User: The target is lipid-transfer protein DIR1 from Rhodamnia argentea: MAATNKKVVLLLGLMAVIACCTHAQQIVCNAPVSGLIACRPAVTLPNPPPPVAVCCDALRHADLKCLCQYKDSPLALQLHVSPKLALELPKKCKLPHPAPC

The starting design is a 93-residue minibinder: SGRLERLLEGEMLILINMPEEKFQREKRPILRGFLREVRRGGLTEERAERILRMVERMIREYPEHARKLREMKAFLRRELRRLLRSGGGAAAA

Structure prediction before any mutation:
């Protein structure tokens, strides 16, 4: 379940980093934003490369139904995200069968 | 609160994490696209205030991104005011 107020510090990050992290990690749909950004080449035409590990790691725990809300969003359109490639991405990352959009 | 406000928040979180050149190039088209969706769904002063309050909360929560968030807030405020003025005329039944 990924709500708009999920920008809170990750509890796991807090445990590992009460000494390391000085500010909240940005999270969208239960996935780190930095990992989601790393997915962009794999969902952009032409000739998308395979997704990098940091992209797939972000998707592993992501709320995929939440991410489906973005497939036709102004951000996705402006960044030239292919909806078809985006829907195929969990399979390319060898993730468990996500619910389709 | 509303679905569109949550969508915008996620998009803004992604935008503020872009390199500066890309942020400057992409922020306005993305925000205009969002505002087109808000207009389609019915823009009111209450909805505009909710959007701006959400951005104010983001500025407090993410001080390391405050400049980018303030730039986007200023753009949103100007465009929302413009749309509310024209929306009064567009509400003809």
């Amino acid at each position: 379940m990924a709500a708009t107020n999920k920008k809170v510090v990750l509890l796991l990050g807090l445990m590992a980093v009460i000494a390391c992290c000085t500010h909240a990690q940005q999270i969208v749909c239960n996935a780190p934003v930095s990992g989601l950004i790393a997915c962009r080449p794999a969902v952009t035409l032409p000739n998308p490369p395979p997704p990098v590990a940091v992209c797939c790691d972000a998707l592993r725990h992501a709320d995929l139904k939440c991410l489906c809300q973005y497939k036709d969003s102004p951000l996705a359109l402006q960044l030239h995200v292919s909806p078809k490639l985006a829907l195929e991405l969990p399979k390319k990352c060898k993730l468990p069968h996500p619910a389709p959009c | 609160s509303g679905r569109l406000e949550r969508l915008l928040e996620g998009e803004m979180l992604i935008l503020i994490n872009m390199p500066e050149e890309k942020f400057q190039r992409e922020k306005r088209p993305i925000l205009r696209g969002f505002l087109r969706e808000v207009r389609r769904g019915g823009l009111t002063e209450e909805r505009a205030e909710r959007i701006l309050r959400m951005v104010e909360r983001m500025i407090r929560e993410y001080p390391e991104h405050a400049r980018k968030l303030r730039e986007m807030k200023a753009f949103l405020r100007r465009e929302l005011r413009r749309l509310l003025r024209s929306g009064g005329g567009a509400a003809a039944a």

Where do they meet?

Reply: The site includes the target's helical residues Val33, Ile37, Arg40, Gln69, Tyr70, Pro74, Leu75, Gln78 and Leu79, with Gln26, Val28 and Ser73 in loops. The binder faces it with its first two helices and a later loop. All structures and effects described here are computed predictions, with no binding measurements behind them.

User: Assume K22E is introduced into the binder. Is binding predicted to drop?

Reply: No, it's predicted to rise sharply. Lys22, in the binder's second helix, puts a positive charge near the target's Arg40. Glu22 forms a salt bridge with that arginine, so the gain probably comes from turning repulsion into attraction. Binder Asn17 also gains a hydrogen bond to target Gln26. This mutant becomes the parent sequence.

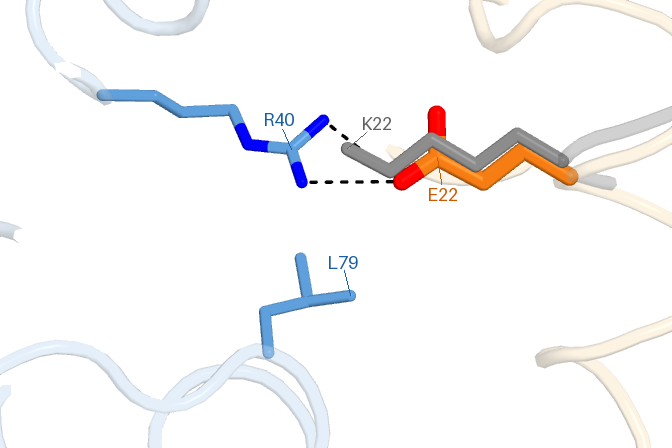
K22E with target Arg40 and Leu79, showing the old side chain in gray, the new one in orange and target residues in blue. Only one of the repeated predictions is pictured each time, with dashes for its possible hydrogen bonds; the text goes by what most predictions agree on, which may be fewer bonds.

User: Does G33Y make the binder–target association less stable?

Reply: Yes, the predicted association is far less stable. Gly33 in the second helix only grazes target Pro74. Tyrosine packs against that proline and some contacts form elsewhere, but binder Glu26 loses its hydrogen bond to target Gln78, and binder Glu11 its packing on target Leu75. Accommodating the rigid ring may shift the interface. The parent sequence keeps Gly33.

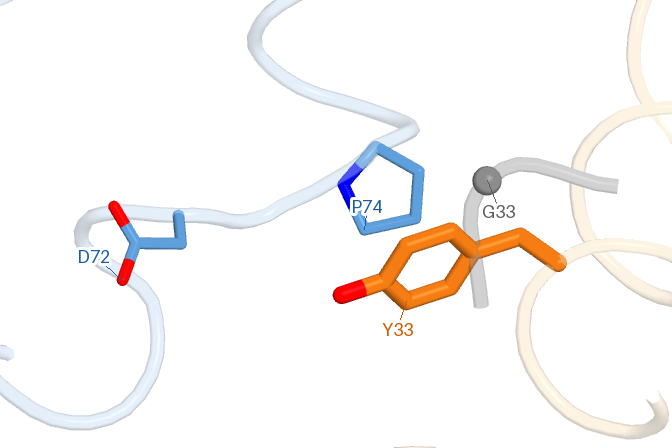
G33Y with target Asp72 and Pro74.

User: What happens to affinity when M18Y is introduced?

Reply: Predicted affinity falls steeply. Met18, in the loop after the binder's first helix, rests on target Leu79. Tyrosine keeps that contact and also reaches target Ile37, so the contacts don't explain the loss. The flexible methionine may simply fit better, and it stays.

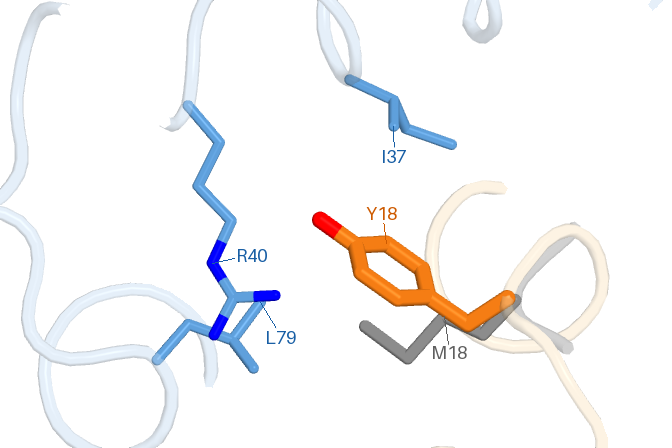
M18Y with target Ile37, Arg40 and Leu79.

User: Suppose G10F is introduced. Is binding expected to drop?

Reply: Yes, it's expected to drop a long way. Gly10 in the first helix lies just within reach of target Val28 and Tyr70. With phenylalanine there is no reliable model of the bound arrangement, so lack of room for the ring is only a plausible guess. Gly10 stays.

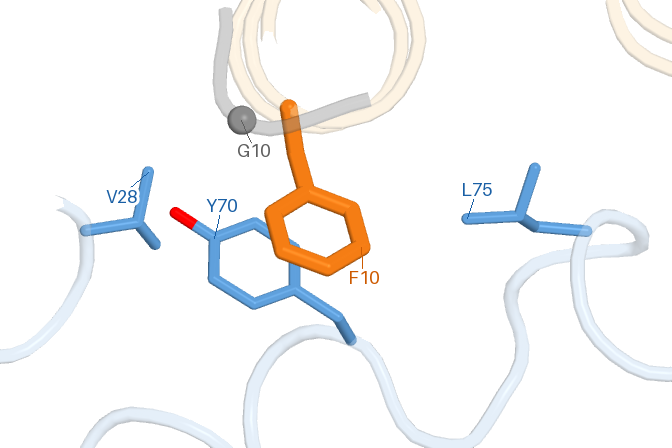
G10F with target Val28, Tyr70 and Leu75.

User: Does P29A destabilize the association?

Reply: No, computed stability is about the same. Proline and alanine both sit against target Gln78 from the second helix, suggesting that this contact doesn't need the ring. Binder His65 gains a hydrogen bond to target Gln26 without clear benefit. The parent sequence is unchanged.

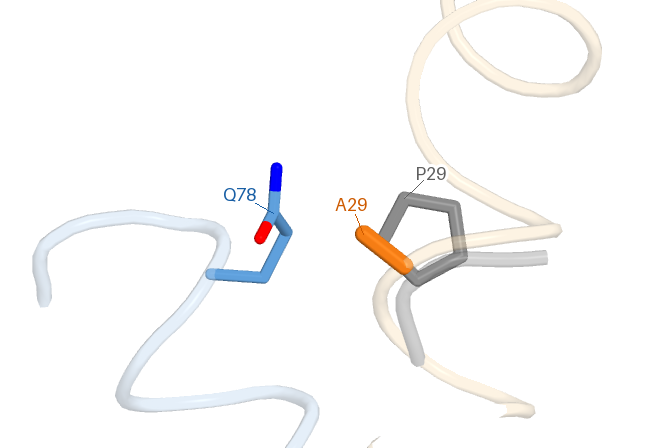
P29A with target Gln78.

User: What happens to affinity with E26D?

Reply: Predicted affinity rises. Glu26 in the second helix hydrogen-bonds to target Gln78 and leans on Leu79. Aspartate keeps the bond and packs against Gln78 itself, so a shorter side chain seems to suit the spacing. The gain comes even though binder Arg25 now sits near the similarly charged target Arg40. E26D joins K22E in the parent sequence.

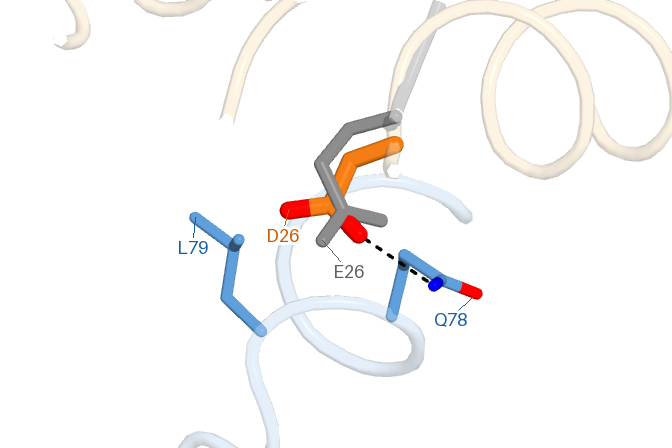
E26D with target Gln78 and Leu79.

User: Assume L7F is introduced. Is binding predicted to drop?

Reply: No, it's predicted to stay level. Leu7 in the first helix contacts target Tyr70 and Ser73. Phenylalanine extends to Gln69 and Pro74 as well and adds a backbone hydrogen bond with Tyr70. The broader contact brings no clear advantage, and Leu7 stays.

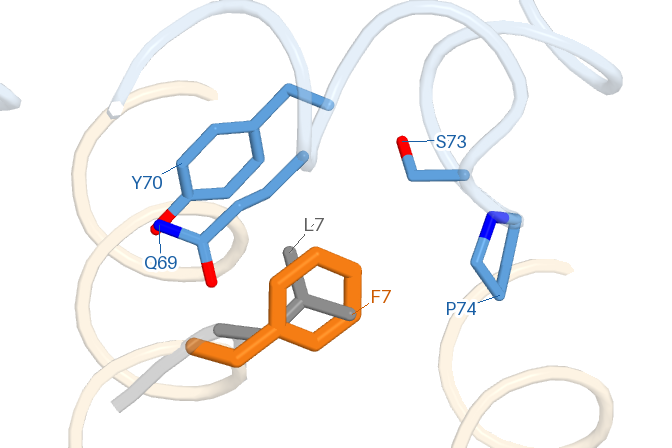
L7F with target Gln69, Tyr70, Ser73 and Pro74.

User: Does D26N make the association less stable?

Reply: No, modelled stability is much the same. Like aspartate, asparagine hydrogen-bonds to target Gln78 and packs against it, while binder Arg25 is no longer close to target Arg40. Taken with E26D, this suggests that length matters more than charge here. The parent sequence retains Asp26.

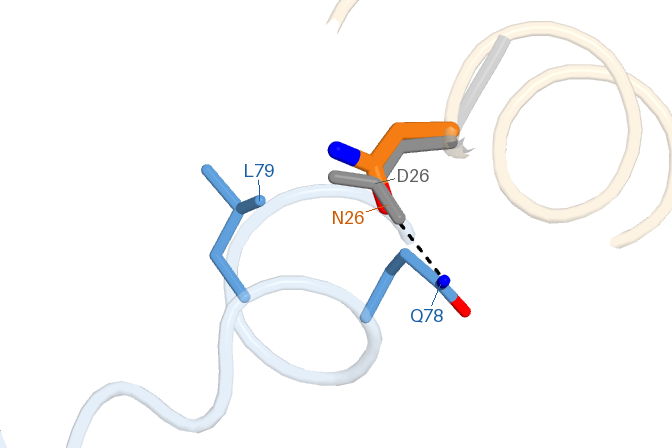
D26N with target Gln78 and Leu79.

User: What does L7I do to affinity?

Reply: Predicted affinity holds steady. Isoleucine keeps leucine's contact with target Tyr70 and trades Ser73 for Gln69, while binder Arg6 gains a backbone hydrogen bond with Tyr70. This position appears to accept several hydrophobic shapes. The mutation isn't carried forward.

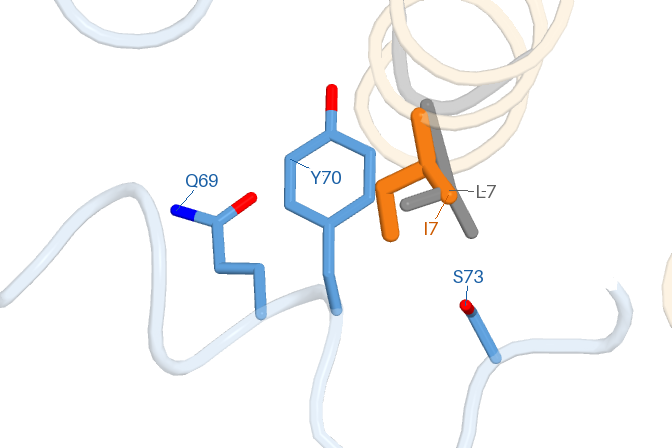
L7I with target Gln69, Tyr70 and Ser73.

User: If G33M is introduced, is binding expected to drop?

Reply: No, it's expected to stay level. Where glycine only brushes target Pro74, methionine lies against Pro74, Leu77 and Gln78, and binder Ile14 and Phe34 also gain contacts. Given the tyrosine mutant, the position seems to tolerate a flexible chain better than an aromatic ring. Gly33 stays.

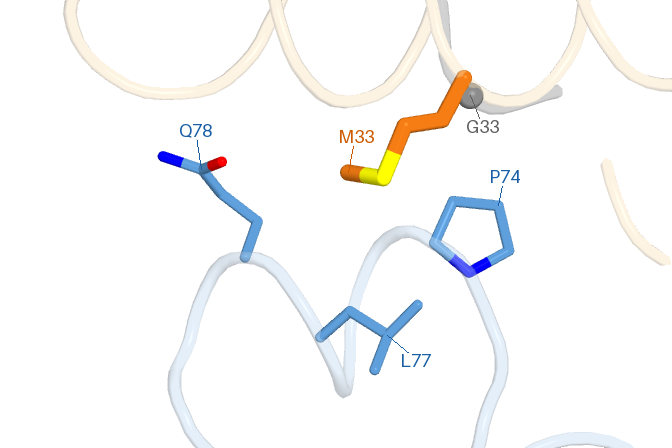
G33M with target Pro74, Leu77 and Gln78.

User: Does G41S destabilize the association?

Reply: No, predicted stability is about the same. Neither glycine nor serine makes lasting contact with the target from this part of the second helix. Binder Glu37 picks up a contact with target Pro74, to no evident effect. The parent sequence is unchanged.

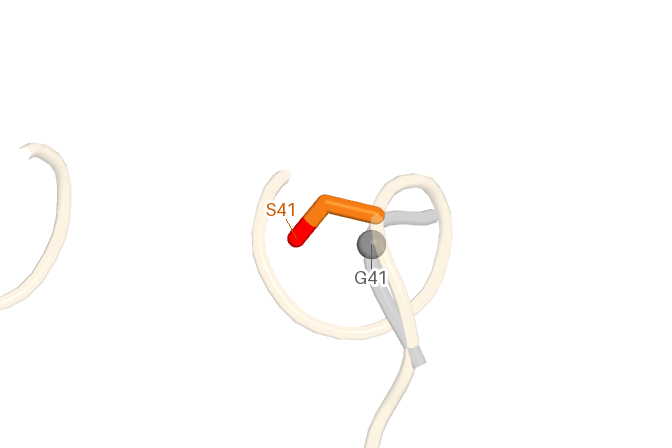
G41S, with no target residue near enough to be drawn.

User: What happens to affinity when Y62R is introduced?

Reply: Computed affinity holds steady. Tyr62, in a binder loop, rests against target Ala24 and Gln26, whereas arginine only skims Gln25 and Gln26. Binder Glu64 also loses its hydrogen bond to Gln26, so these loop contacts may contribute little. Tyr62 stays.

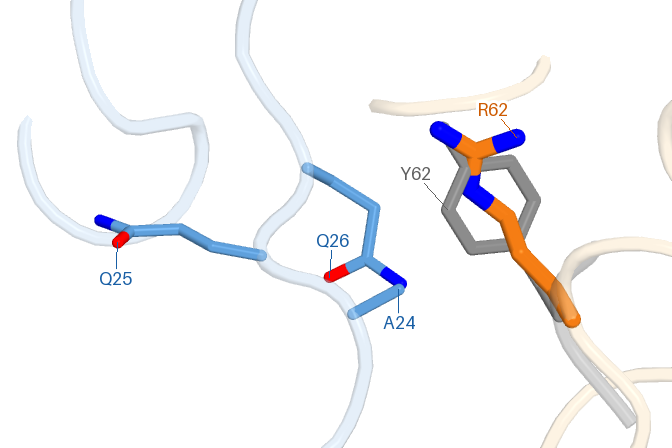
Y62R with target Ala24, Gln25 and Gln26.

User: Assume H65A is introduced. Is binding predicted to drop?

Reply: No, it's predicted to stay level. His65, also in a binder loop, hydrogen-bonds to target Gln26, while alanine has no consistent partner. Binder Met18 loses its contact with target Leu79 too. Neither interaction appears essential, but the mutation offers no gain and isn't kept.

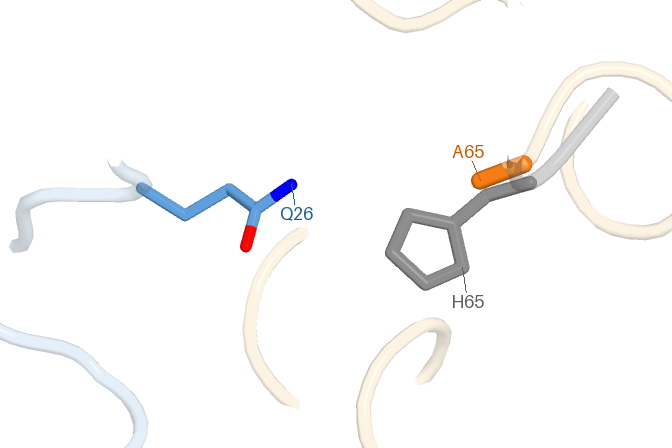
H65A with target Gln26.

User: Does F34N make the association less stable?

Reply: No, the predicted association becomes more stable. Phe34 in the second helix hardly reaches target Pro74, whereas asparagine settles against it. Binder Arg3 gains contact with target Gln69 and binder Ile14 with target Val33, though binder Ile30 leaves Pro74. The smaller, polar side chain may let both helices seat better. F34N enters the parent sequence.

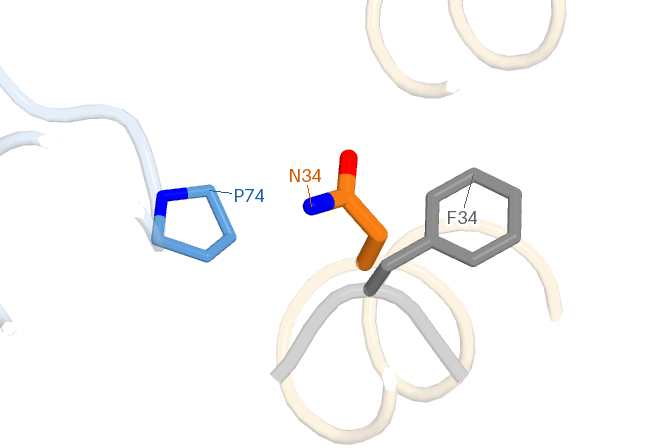
F34N with target Pro74.

User: What happens to affinity with E11M?

Reply: Predicted affinity falls sharply. Glu11 in the first helix lies against target Tyr70 and Leu75 and hydrogen-bonds to Ser73 and the Leu75 backbone. Methionine preserves the packing but makes neither bond, which points to the carboxylate as an anchor. Binder Asn34 and His65 also lose their respective contacts with target Pro74 and Gln26. Glu11 stays.

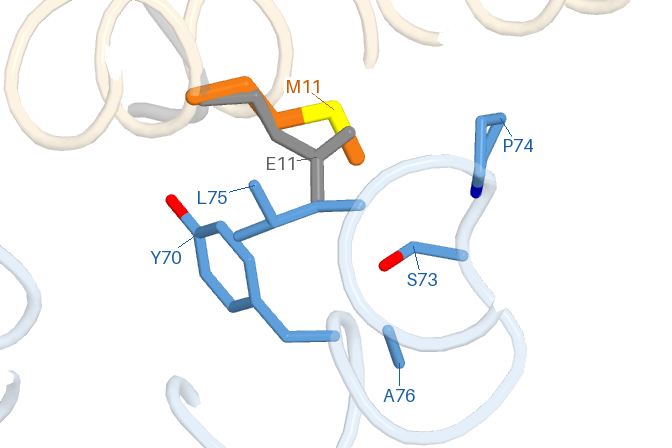
E11M with target Tyr70, Ser73, Pro74, Leu75 and Ala76.

User: Suppose L7I is introduced now that the parent sequence has Asn34. Is binding expected to drop?

Reply: No, it's again expected to stay level. In this background leucine and isoleucine both contact target Gln69 and Tyr70. Binder Arg6 once more gains a backbone hydrogen bond with Tyr70, without clear benefit, and Leu7 stays.

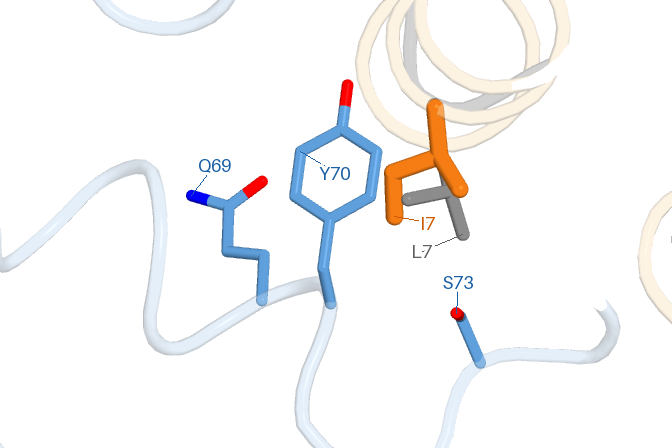
L7I with target Gln69, Tyr70 and Ser73.

User: Which sequence ranks best overall?

Reply: The mutant combining K22E, E26D and F34N is predicted to bind far better than the starting design, and its interface is modelled with confidence.

Its sequence is: SGRLERLLEGEMLILINMPEEEFQRDKRPILRGNLREVRRGGLTEERAERILRMVERMIREYPEHARKLREMKAFLRRELRRLLRSGGGAAAA

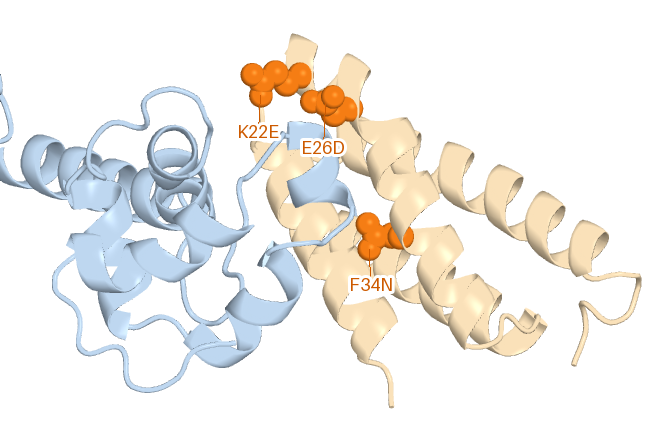
The whole final complex, with the target in pale blue, the binder in pale orange and the side chains changed by K22E, E26D and F34N as orange spheres.

User: What does this target want from a binder?

Reply: On the binder's first helix, the predictions favor Glu11 hydrogen-bonding to target Ser73 and the Leu75 backbone. Around it, binder Leu7, Leu13 and Ile14 provide hydrophobic packing, with isoleucine or phenylalanine serving about as well at position 7.

On the second helix, they favor an acidic residue at 22 opposite target Arg40, a short polar one such as aspartate or asparagine at 26 for target Gln78, and asparagine over phenylalanine at 34 beside target Pro74. Binder Ile30 covers target Leu75 and Gln78, while the binder's loop positions 62 and 65 appear forgiving.

The predictions argue against lysine at binder position 22, giving up Glu11's hydrogen bonds, and aromatic rings at 10, 18 or 33, although the structural reason at 10 is uncertain. They favor matching charge, reach and hydrogen bonding over simply adding contacts with larger side chains.